Nanobody design against an Epilithonimonas LuxR-type domain protein

The target was an HTH luxR-type domain-containing protein from Epilithonimonas, possibly a single domain of it, and the binder was a 112-residue nanobody (VHH).

Target sequence: MIFVLKKIRYTEFKINEVMQDVVLSQDVLSVDSYEEIISLARDNSSEFLFRFKEYYPSFIDKLLEIEPKLKTSELTFCAYLKLNFSTKDIATYTFVTPKAVQNRKNRIRKKLSIDSNIDIYVWFNNIK

Starting nanobody: EVQLVESGGGLVQAGGSLRLSCVASGIDISKDFIAWYRQPPGNERDWVATIYKERTSYADSVKGRFTVSRDNAKNTLYLQMNSLEPEDTATYYCWDLWYDIWGQGTLVTVSS

Here is the predicted structure of the unmutated complex.
């Protein structure tokens, strides 16, 4: 009885620590701010890019330094990739086909000179 | 309301110079990503130059001939165009990235 209760409490404490560590790995943003930006992205909100710029200013600055010809729609698409939205998610939220999203990934990869051997999500997550 | 208004276009001989202006209202150009584009007759809009914070970038075709600058007191962006060539003939537009808004454009014609 006592050993079982201690094991249950330890497991529950460990799970909560992992959840808190995941939130803190987004140490640029609070939980509320991260949830706000995710909600704006899912809603395809016109406010998404303005709020994204406020929350990820270093990412924005670095990306525009790499490619000063980025258009608003391309920057918005890059923001979706930075947030780890899948091809399927982006297609759903922006009302296009998954093939159209894959074509946009290919065009962005060319525009940013992303090596075909590098995972596009890894590339975007390595921009500081 | 955000507006961008270009001016300063006209007819100039090859080798000449012009300075274009883009007057902004409803935004602070010192904080915005603003660019010059041009649309040659019968063609798509091509990127010319960008200014963002303290950084400027130029298309290869205009490097060394064109200079972008701004006057924050007048909320105005400038494009100084030197050593103009007939291939520079186009309608020139300024554009703001965040609002995705264009000016009405100003026509530059370079005669040979």
């Amino acid at each position: 009885m006592i050993f079982v209760l201690k094991k249950i409490r330890y497991t529950e404490f460990k799970i909560n620590e992992v959840m808190q560590d995941v939130v803190l790995s987004q140490d640029v943003l609070s939980v509320d701010s991260y949830e706000e930006i995710i909600s704006l992205a899912r809603d395809n909100s016109s406010e998404f890019l303005f709020r994204f710029k406020e929350y990820y200013p270093s990412f924005i600055d670095k990306l525009l330094e790499i490619e000063p010809k980025l258009k608003t729609s391309e920057l918005t698409f890059c923001a979706y990739l930075k947030l780890n939205f899948s091809t399927k998610d982006i297609a759903t939220y922006t009302f296009v086909t998954p093939k159209a999203v894959q074509n946009r990934k290919n065009r962005i990869r060319k525009k940013l000179s992303i090596d075909s051997n590098i995972d596009i999500y890894v590339w975007f997550n390595n921009i500081k | 309301e955000v507006q961008l208004v270009e001016s300063g276009g006209g007819l100039v001989q090859a080798g000449g110079s012009l300075r274009l202006s883009c007057v902004a209202s409803g935004i602070d150009i010192s904080k915005d990503f603003i660019a010059w584009y041009r649309q040659p007759p019968g063609n798509e809009r091509d990127w010319v130059a960008t200014i963002y914070k303290e950084r400027t970038s130029y298309a290869d075709s205009v490097k060394g001939r064109f200079t972008v600058s701004r006057d924050n007191a007048k909320n105005t962006l400038y494009l100084q165009m030197n050593s103009l060539e007939p291939e520079d003939t186009a309608t020139y537009y300024c554009w703001d990235l965040w609002y995705d808004i264009w000016g009405q454009g100003t026509l530059v014609t370079v005669s040979s």

The site was mostly helical. Target residues L49, F50, I60, L64 and L75 formed a hydrophobic patch, bordered by K53, D61 and the stretch from P68 to T72. The starting binder covered the patch with CDR3 residues L97, W98 and Y99, while its CDR2 residues Y52 and K53 met target D61.

Every complex described here was modelled, and every binding outcome was predicted from those models rather than measured. Numbering runs sequentially along each chain and follows no antibody scheme. All mutations were in the binder, each made on the best design so far, called the current lead.

1. The predicted grip of the T50→L, Y99→P variant on the target loosened greatly. Binder T50 in CDR2 had only grazed target P68, while Y99 in CDR3 had rested against target F50. The variant could not be placed reliably. Proline removes an aromatic ring and restricts the backbone, and leucine needs more room than threonine, so either mutation could have been responsible. The starting design remained the current lead.

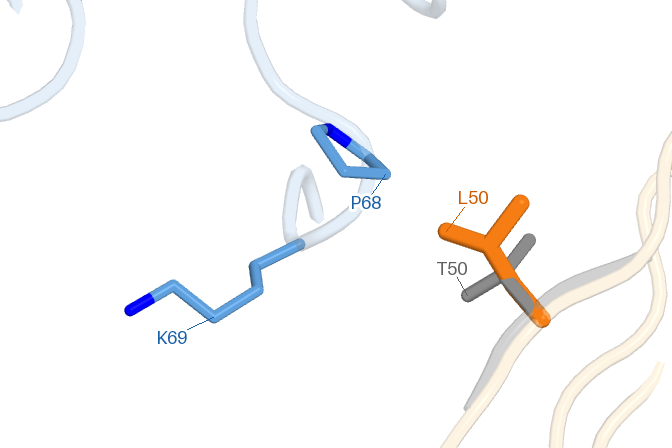
T50→L near target P68 and K69, with the variant laid onto the earlier design's pose, the old side chain in gray, the new one in orange and target residues in blue. These views use one predicted model apiece and draw its polar contacts as dashes; only those that persist from model to model count as bonds in the text.

2. With W98→M on the binder, predicted affinity decreased sharply relative to the current lead. The tryptophan had sat at the center of the site, against target L49, F50, K53, I60, L64 and L75, and methionine gave no dependable binding geometry. A thin, flexible side chain probably could not replace a broad ring, despite being hydrophobic. The mutation was dropped.

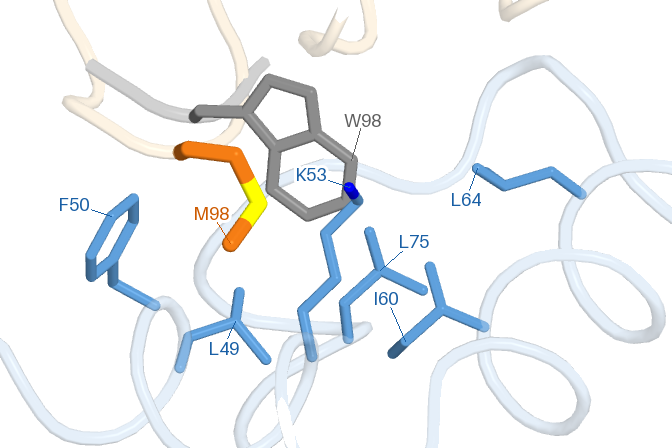
W98→M among target L49, F50, K53, I60, L64 and L75.

3. Engineered into the current lead, the S57→D mutation tightened predicted binding to the target. This CDR2 position lay against target P68 both before and after. Aspartate added a negative charge, but no new salt bridge appeared, so the contacts did not explain the gain. D57 was carried forward.

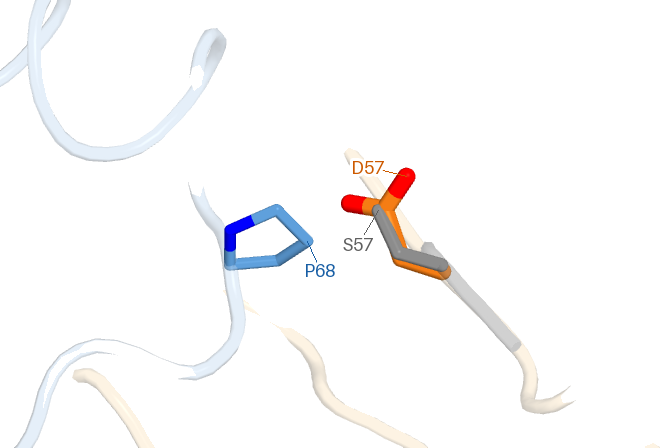
S57→D beside target P68.

4. Taken alone, the W98→L variant was expected to bind the target far less tightly than the current lead. The tryptophan's broad contact with the hydrophobic patch gave way to a complex that could not be modelled with confidence. Leucine, like methionine, is nonpolar but has no ring, which suggested that shape mattered here as well as hydrophobicity. The mutation was discarded.

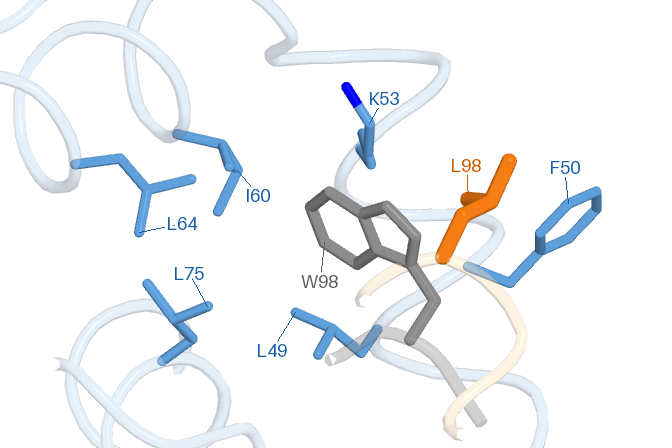
W98→L among target L49, F50, K53, I60, L64 and L75.

5. Upon W98→F, the complex with the target was predicted to form more readily. Phenylalanine kept the contacts with target L49, F50, K53, I60 and L75, giving up L64. Elsewhere, binder K31 gained a backbone hydrogen bond to target K53, and binder Y99 gained packing and a hydrogen bond with target E47. Binder F33 and W47 lost touch with target P68, as did binder Y37 with target K71. The smaller ring may have let the nanobody settle toward the helix bearing target F50. F98 joined the current lead.

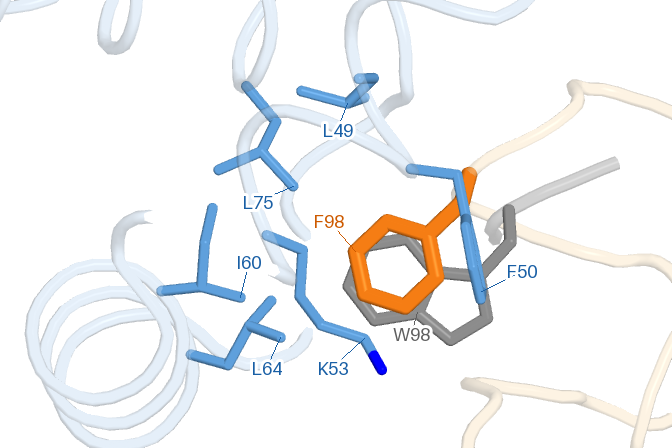
W98→F among target L49, F50, K53, I60, L64 and L75.

6. Evaluated with D32→L, the binder was predicted to bind much more strongly than the current lead. The CDR1 aspartate had hardly reached target F50, whereas leucine packed against it. Binder I27 and K31 also closed on that ring, and K31 formed a salt bridge with target E54. A carboxylate is costly to bury beside phenylalanine, so a nonpolar replacement plausibly allowed more of CDR1 to engage. L32 was kept.

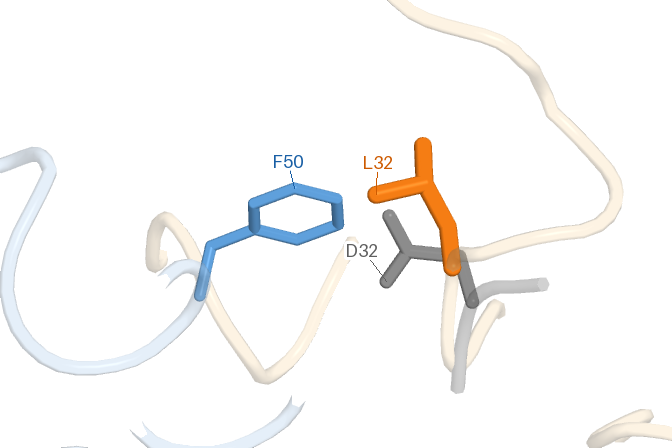
D32→L beside target F50.

7. The modelled grip of the F33→P variant loosened markedly. Proline still touched target L64, as phenylalanine had, but in the same CDR1 loop I27 and K31 left target F50 and K31 lost its salt bridge to target E54. New contacts from binder W47 to target P68 and K69, and a hydrogen bond from binder T50 to the P68 backbone, did not compensate. Proline may have distorted CDR1, and it was not retained.

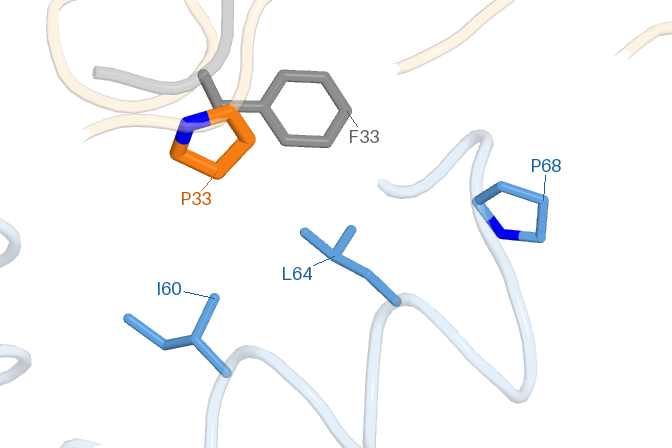
F33→P near target I60, L64 and P68.

8. With I27→Y on the binder, computed affinity decreased relative to the current lead. Both side chains lay against target F50 from CDR1, and no other contact changed, leaving the loss unexplained. The larger, more polar tyrosine may simply have fitted less well. I27 stayed.

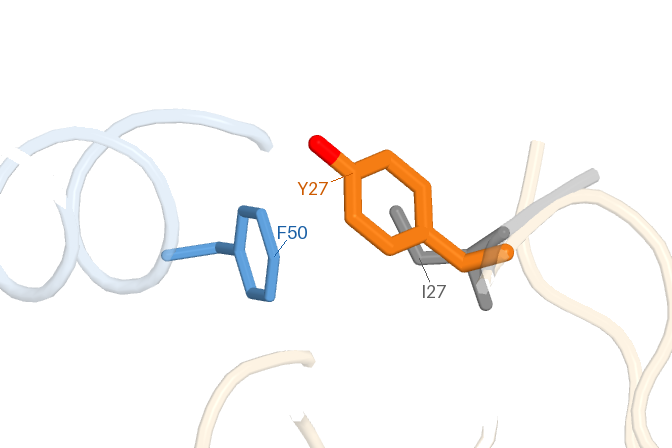
I27→Y beside target F50.

9. Engineered together into the current lead, F33→H and K53→R tightened predicted binding. Histidine in CDR1 only brushed target L64, where phenylalanine had packed. Arginine in CDR2 preserved the lysine's salt bridge to target D61 and also packed against that residue, as binder Y52 now did. A closer fit around the aspartate was a plausible cause, but the pairing prevented crediting either mutation alone. Both were carried forward.

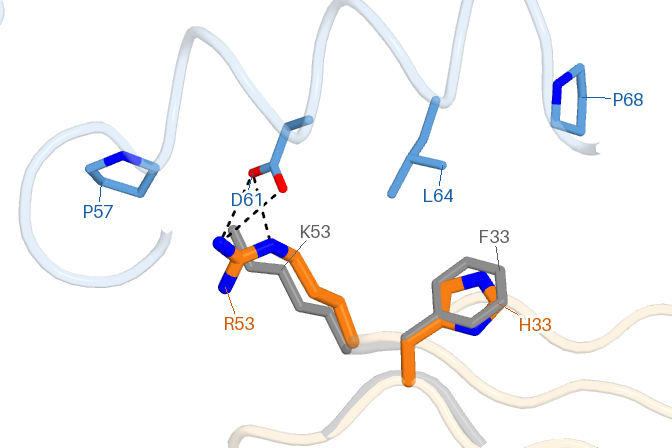
Binder K53→R and F33→H with target P57, D61, L64 and P68.

10. Taken alone, the Y52→W variant was expected to bind about as tightly as the current lead. Tryptophan kept this CDR2 position's hydrogen bond to target D61 and its contact with L64, trading packing against D61 for packing against target K53. Either aromatic hydrogen-bond donor seemed adequate. With no clear gain, Y52 remained.

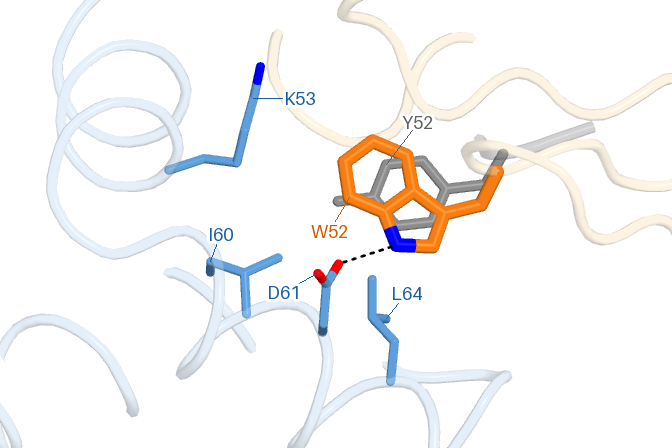
Y52→W near target K53, I60, D61 and L64.

11. Upon R53→S and Y99→I, the complex was predicted to form far less readily. Serine made no lasting contact, forfeiting the arginine's salt bridge and packing with target D61. Isoleucine still met target F50 but lost the tyrosine's contacts with S46 and E47, including the hydrogen bond to E47. Polar interactions thus disappeared on both sides of the patch, although their shares of the loss could not be separated. Neither mutation was kept.

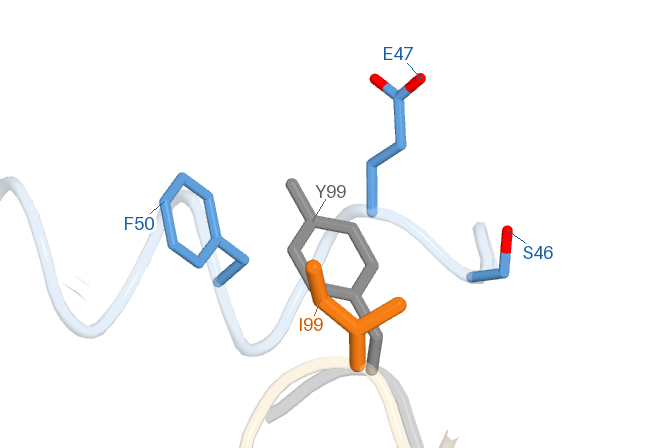
Y99→I near target S46, E47 and F50.

12. Evaluated with Y99→R, the binder was predicted to bind more weakly than the current lead. Arginine stayed against target E47 and F50 and replaced the hydrogen bond to E47 with a salt bridge, but lost contact with target S46. The charge pair apparently did not repay the loss of the tyrosine ring, perhaps because charged groups must shed water to pair. Y99 was retained.

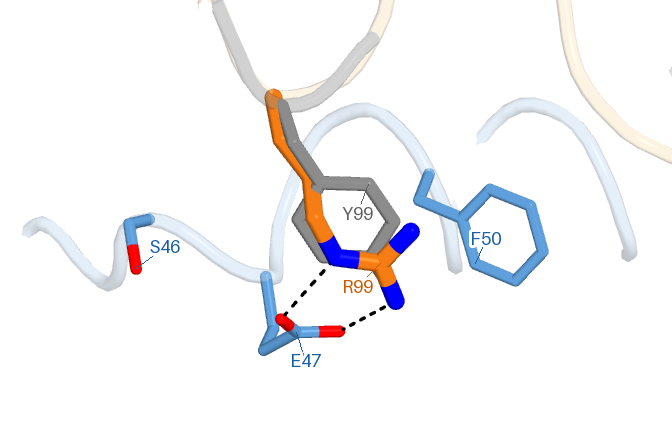
Y99→R near target S46, E47 and F50.

13. The computed grip of the F98→K variant loosened severely. Phenylalanine had nestled among target L49, F50, K53 and I60, and with lysine no trustworthy arrangement emerged. In the earlier pose, it would have put a positive charge into a largely nonpolar patch beside target K53, probably adding to the cost of losing the ring. The current lead was unchanged.

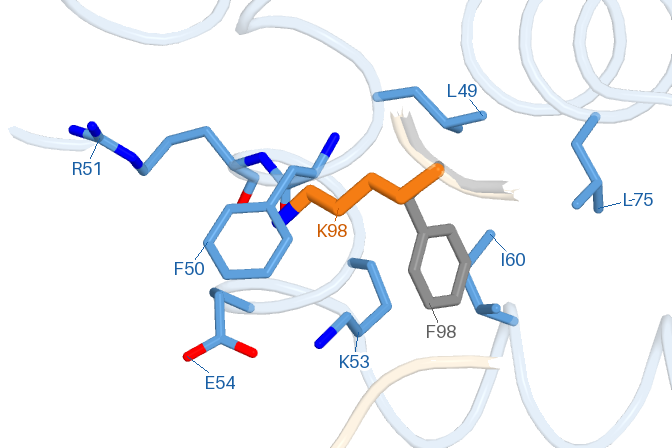
F98→K, with the variant laid onto the earlier design's pose, among target L49, F50, R51, K53, E54, I60 and L75.

14. With R55→K on the binder, predicted affinity roughly matched that of the current lead. The CDR2 arginine had only skimmed target L64 and E65, and lysine made no persistent contact. This peripheral position appeared to contribute little, and R55 was left in place.

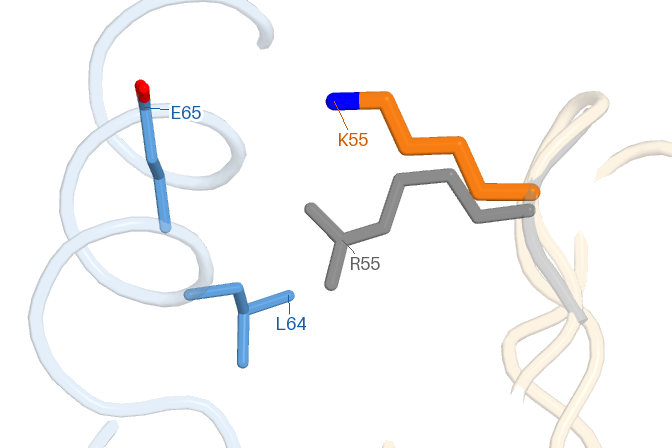
R55→K near target L64 and E65.

15. Engineered into the current lead, R53→K and F98→I greatly loosened predicted binding. Lysine kept the salt bridge to target D61 but not the arginine's packing. Isoleucine reached target L49, F50 and K53 but no longer I60. Binder K31 also lost its backbone hydrogen bond to target K53, and binder L32 left target F50. The result fitted the other nonaromatic substitutions at position 98, though the return to lysine could have contributed. Both were rejected.

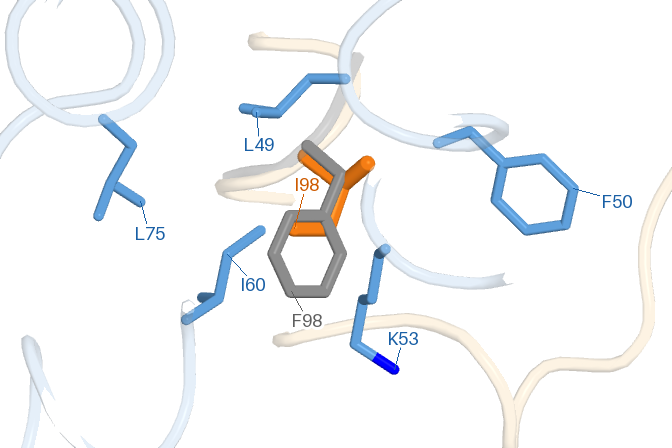
F98→I among target L49, F50, K53, I60 and L75.

16. Taken alone, the F98→W variant was expected to bind less tightly than the current lead. The restored tryptophan met target L49, F50, K53 and I60, just as phenylalanine had. However, binder K31 lost its salt bridge to target E54, while binder L32 and Y52 lost their packing against target F50 and D61, respectively. The larger ring may have held the neighboring loops off the surface, consistent with round 5. F98 stayed.

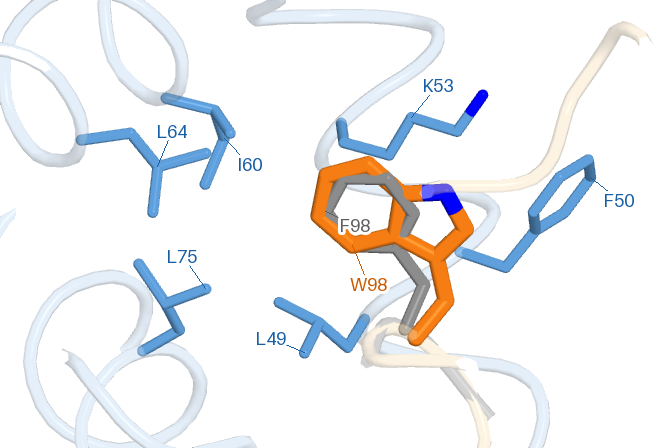
F98→W among target L49, F50, K53, I60, L64 and L75.

17. Upon L97→Y, the modelled complex formed much less readily. Tyrosine preserved this CDR3 position's contacts with target L64, K71, T72 and L75 and its backbone hydrogen bond to T72, and added a hydrogen bond to the target L70 backbone. Yet binder Y52 lost its packing against target D61 and L64, and binder R53 its packing against D61. The extra bulk probably displaced CDR2, outweighing the local gain. L97 was kept.

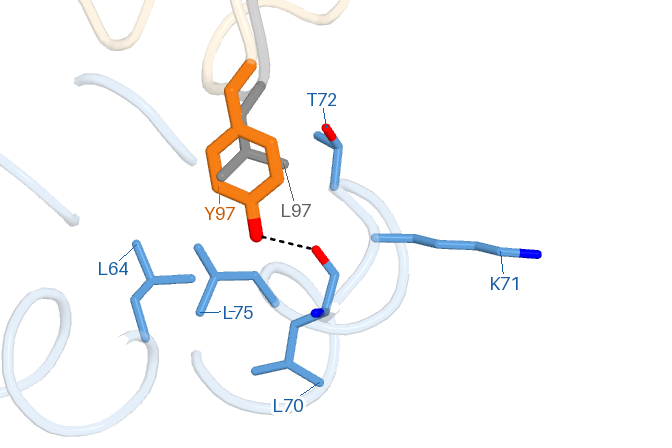
L97→Y among target L64, L70, K71, T72 and L75.

18. Evaluated with R55→I, the binder was predicted to bind about as strongly as the current lead. The arginine's faint contact with target L64 and E65 gave way to no steady interaction. Together with round 14, this suggested that even the positive charge here was dispensable. The mutation was not adopted.

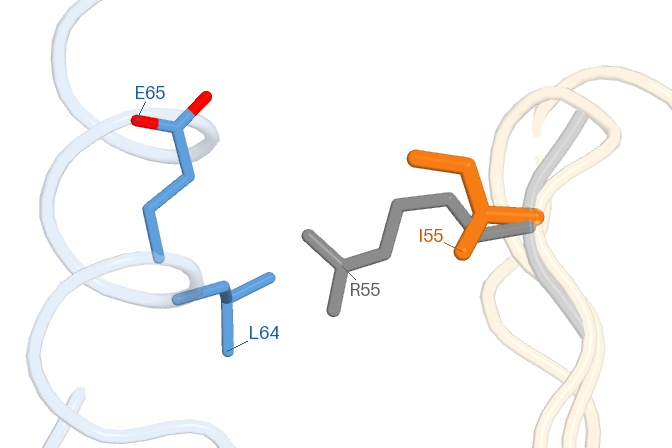
R55→I near target L64 and E65.

The best design overall came from round 9 and carried D32→L, F33→H, K53→R, S57→D and W98→F. It was predicted to bind far better than the starting nanobody, and its interface was modelled with confidence.

Final nanobody: EVQLVESGGGLVQAGGSLRLSCVASGIDISKLHIAWYRQPPGNERDWVATIYRERTDYADSVKGRFTVSRDNAKNTLYLQMNSLEPEDTATYYCWDLFYDIWGQGTLVTVSS

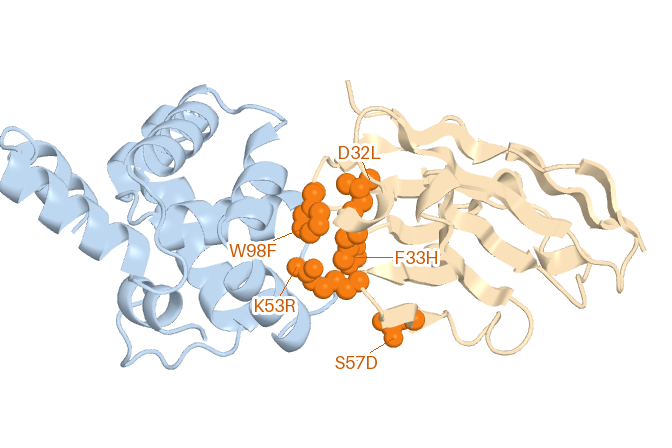
The whole final complex, with the target in pale blue, the binder in pale orange and the side chains that differ from the start as orange spheres.

Against this target, the predictions favored an aromatic ring at binder position 98, set among target L49, F50, K53 and I60, with phenylalanine ahead of tryptophan. On either side they preferred leucine to tyrosine at 97, facing target L64, K71, T72 and L75, and tyrosine at 99, spanning target S46, E47 and F50. The largest gain came from leucine at 32, which joined binder I27 and K31 around target F50. The acidic rim was met by binder Y99 at target E47, binder K31 at target E54, and an aromatic hydrogen-bond donor at 52 with arginine at 53 at target D61. Binder D57 helped for unclear reasons, H33 was only introduced alongside R53, and position 55 tolerated both substitutions tried.

The predictions disfavored nonaromatic residues at 98, proline at 33 and the bulkier tyrosine at 27 or 97. They also penalized paired mutations that removed Y99. An added hydrogen bond or salt bridge did not improve predicted binding when it came at the expense of the packing around the hydrophobic patch.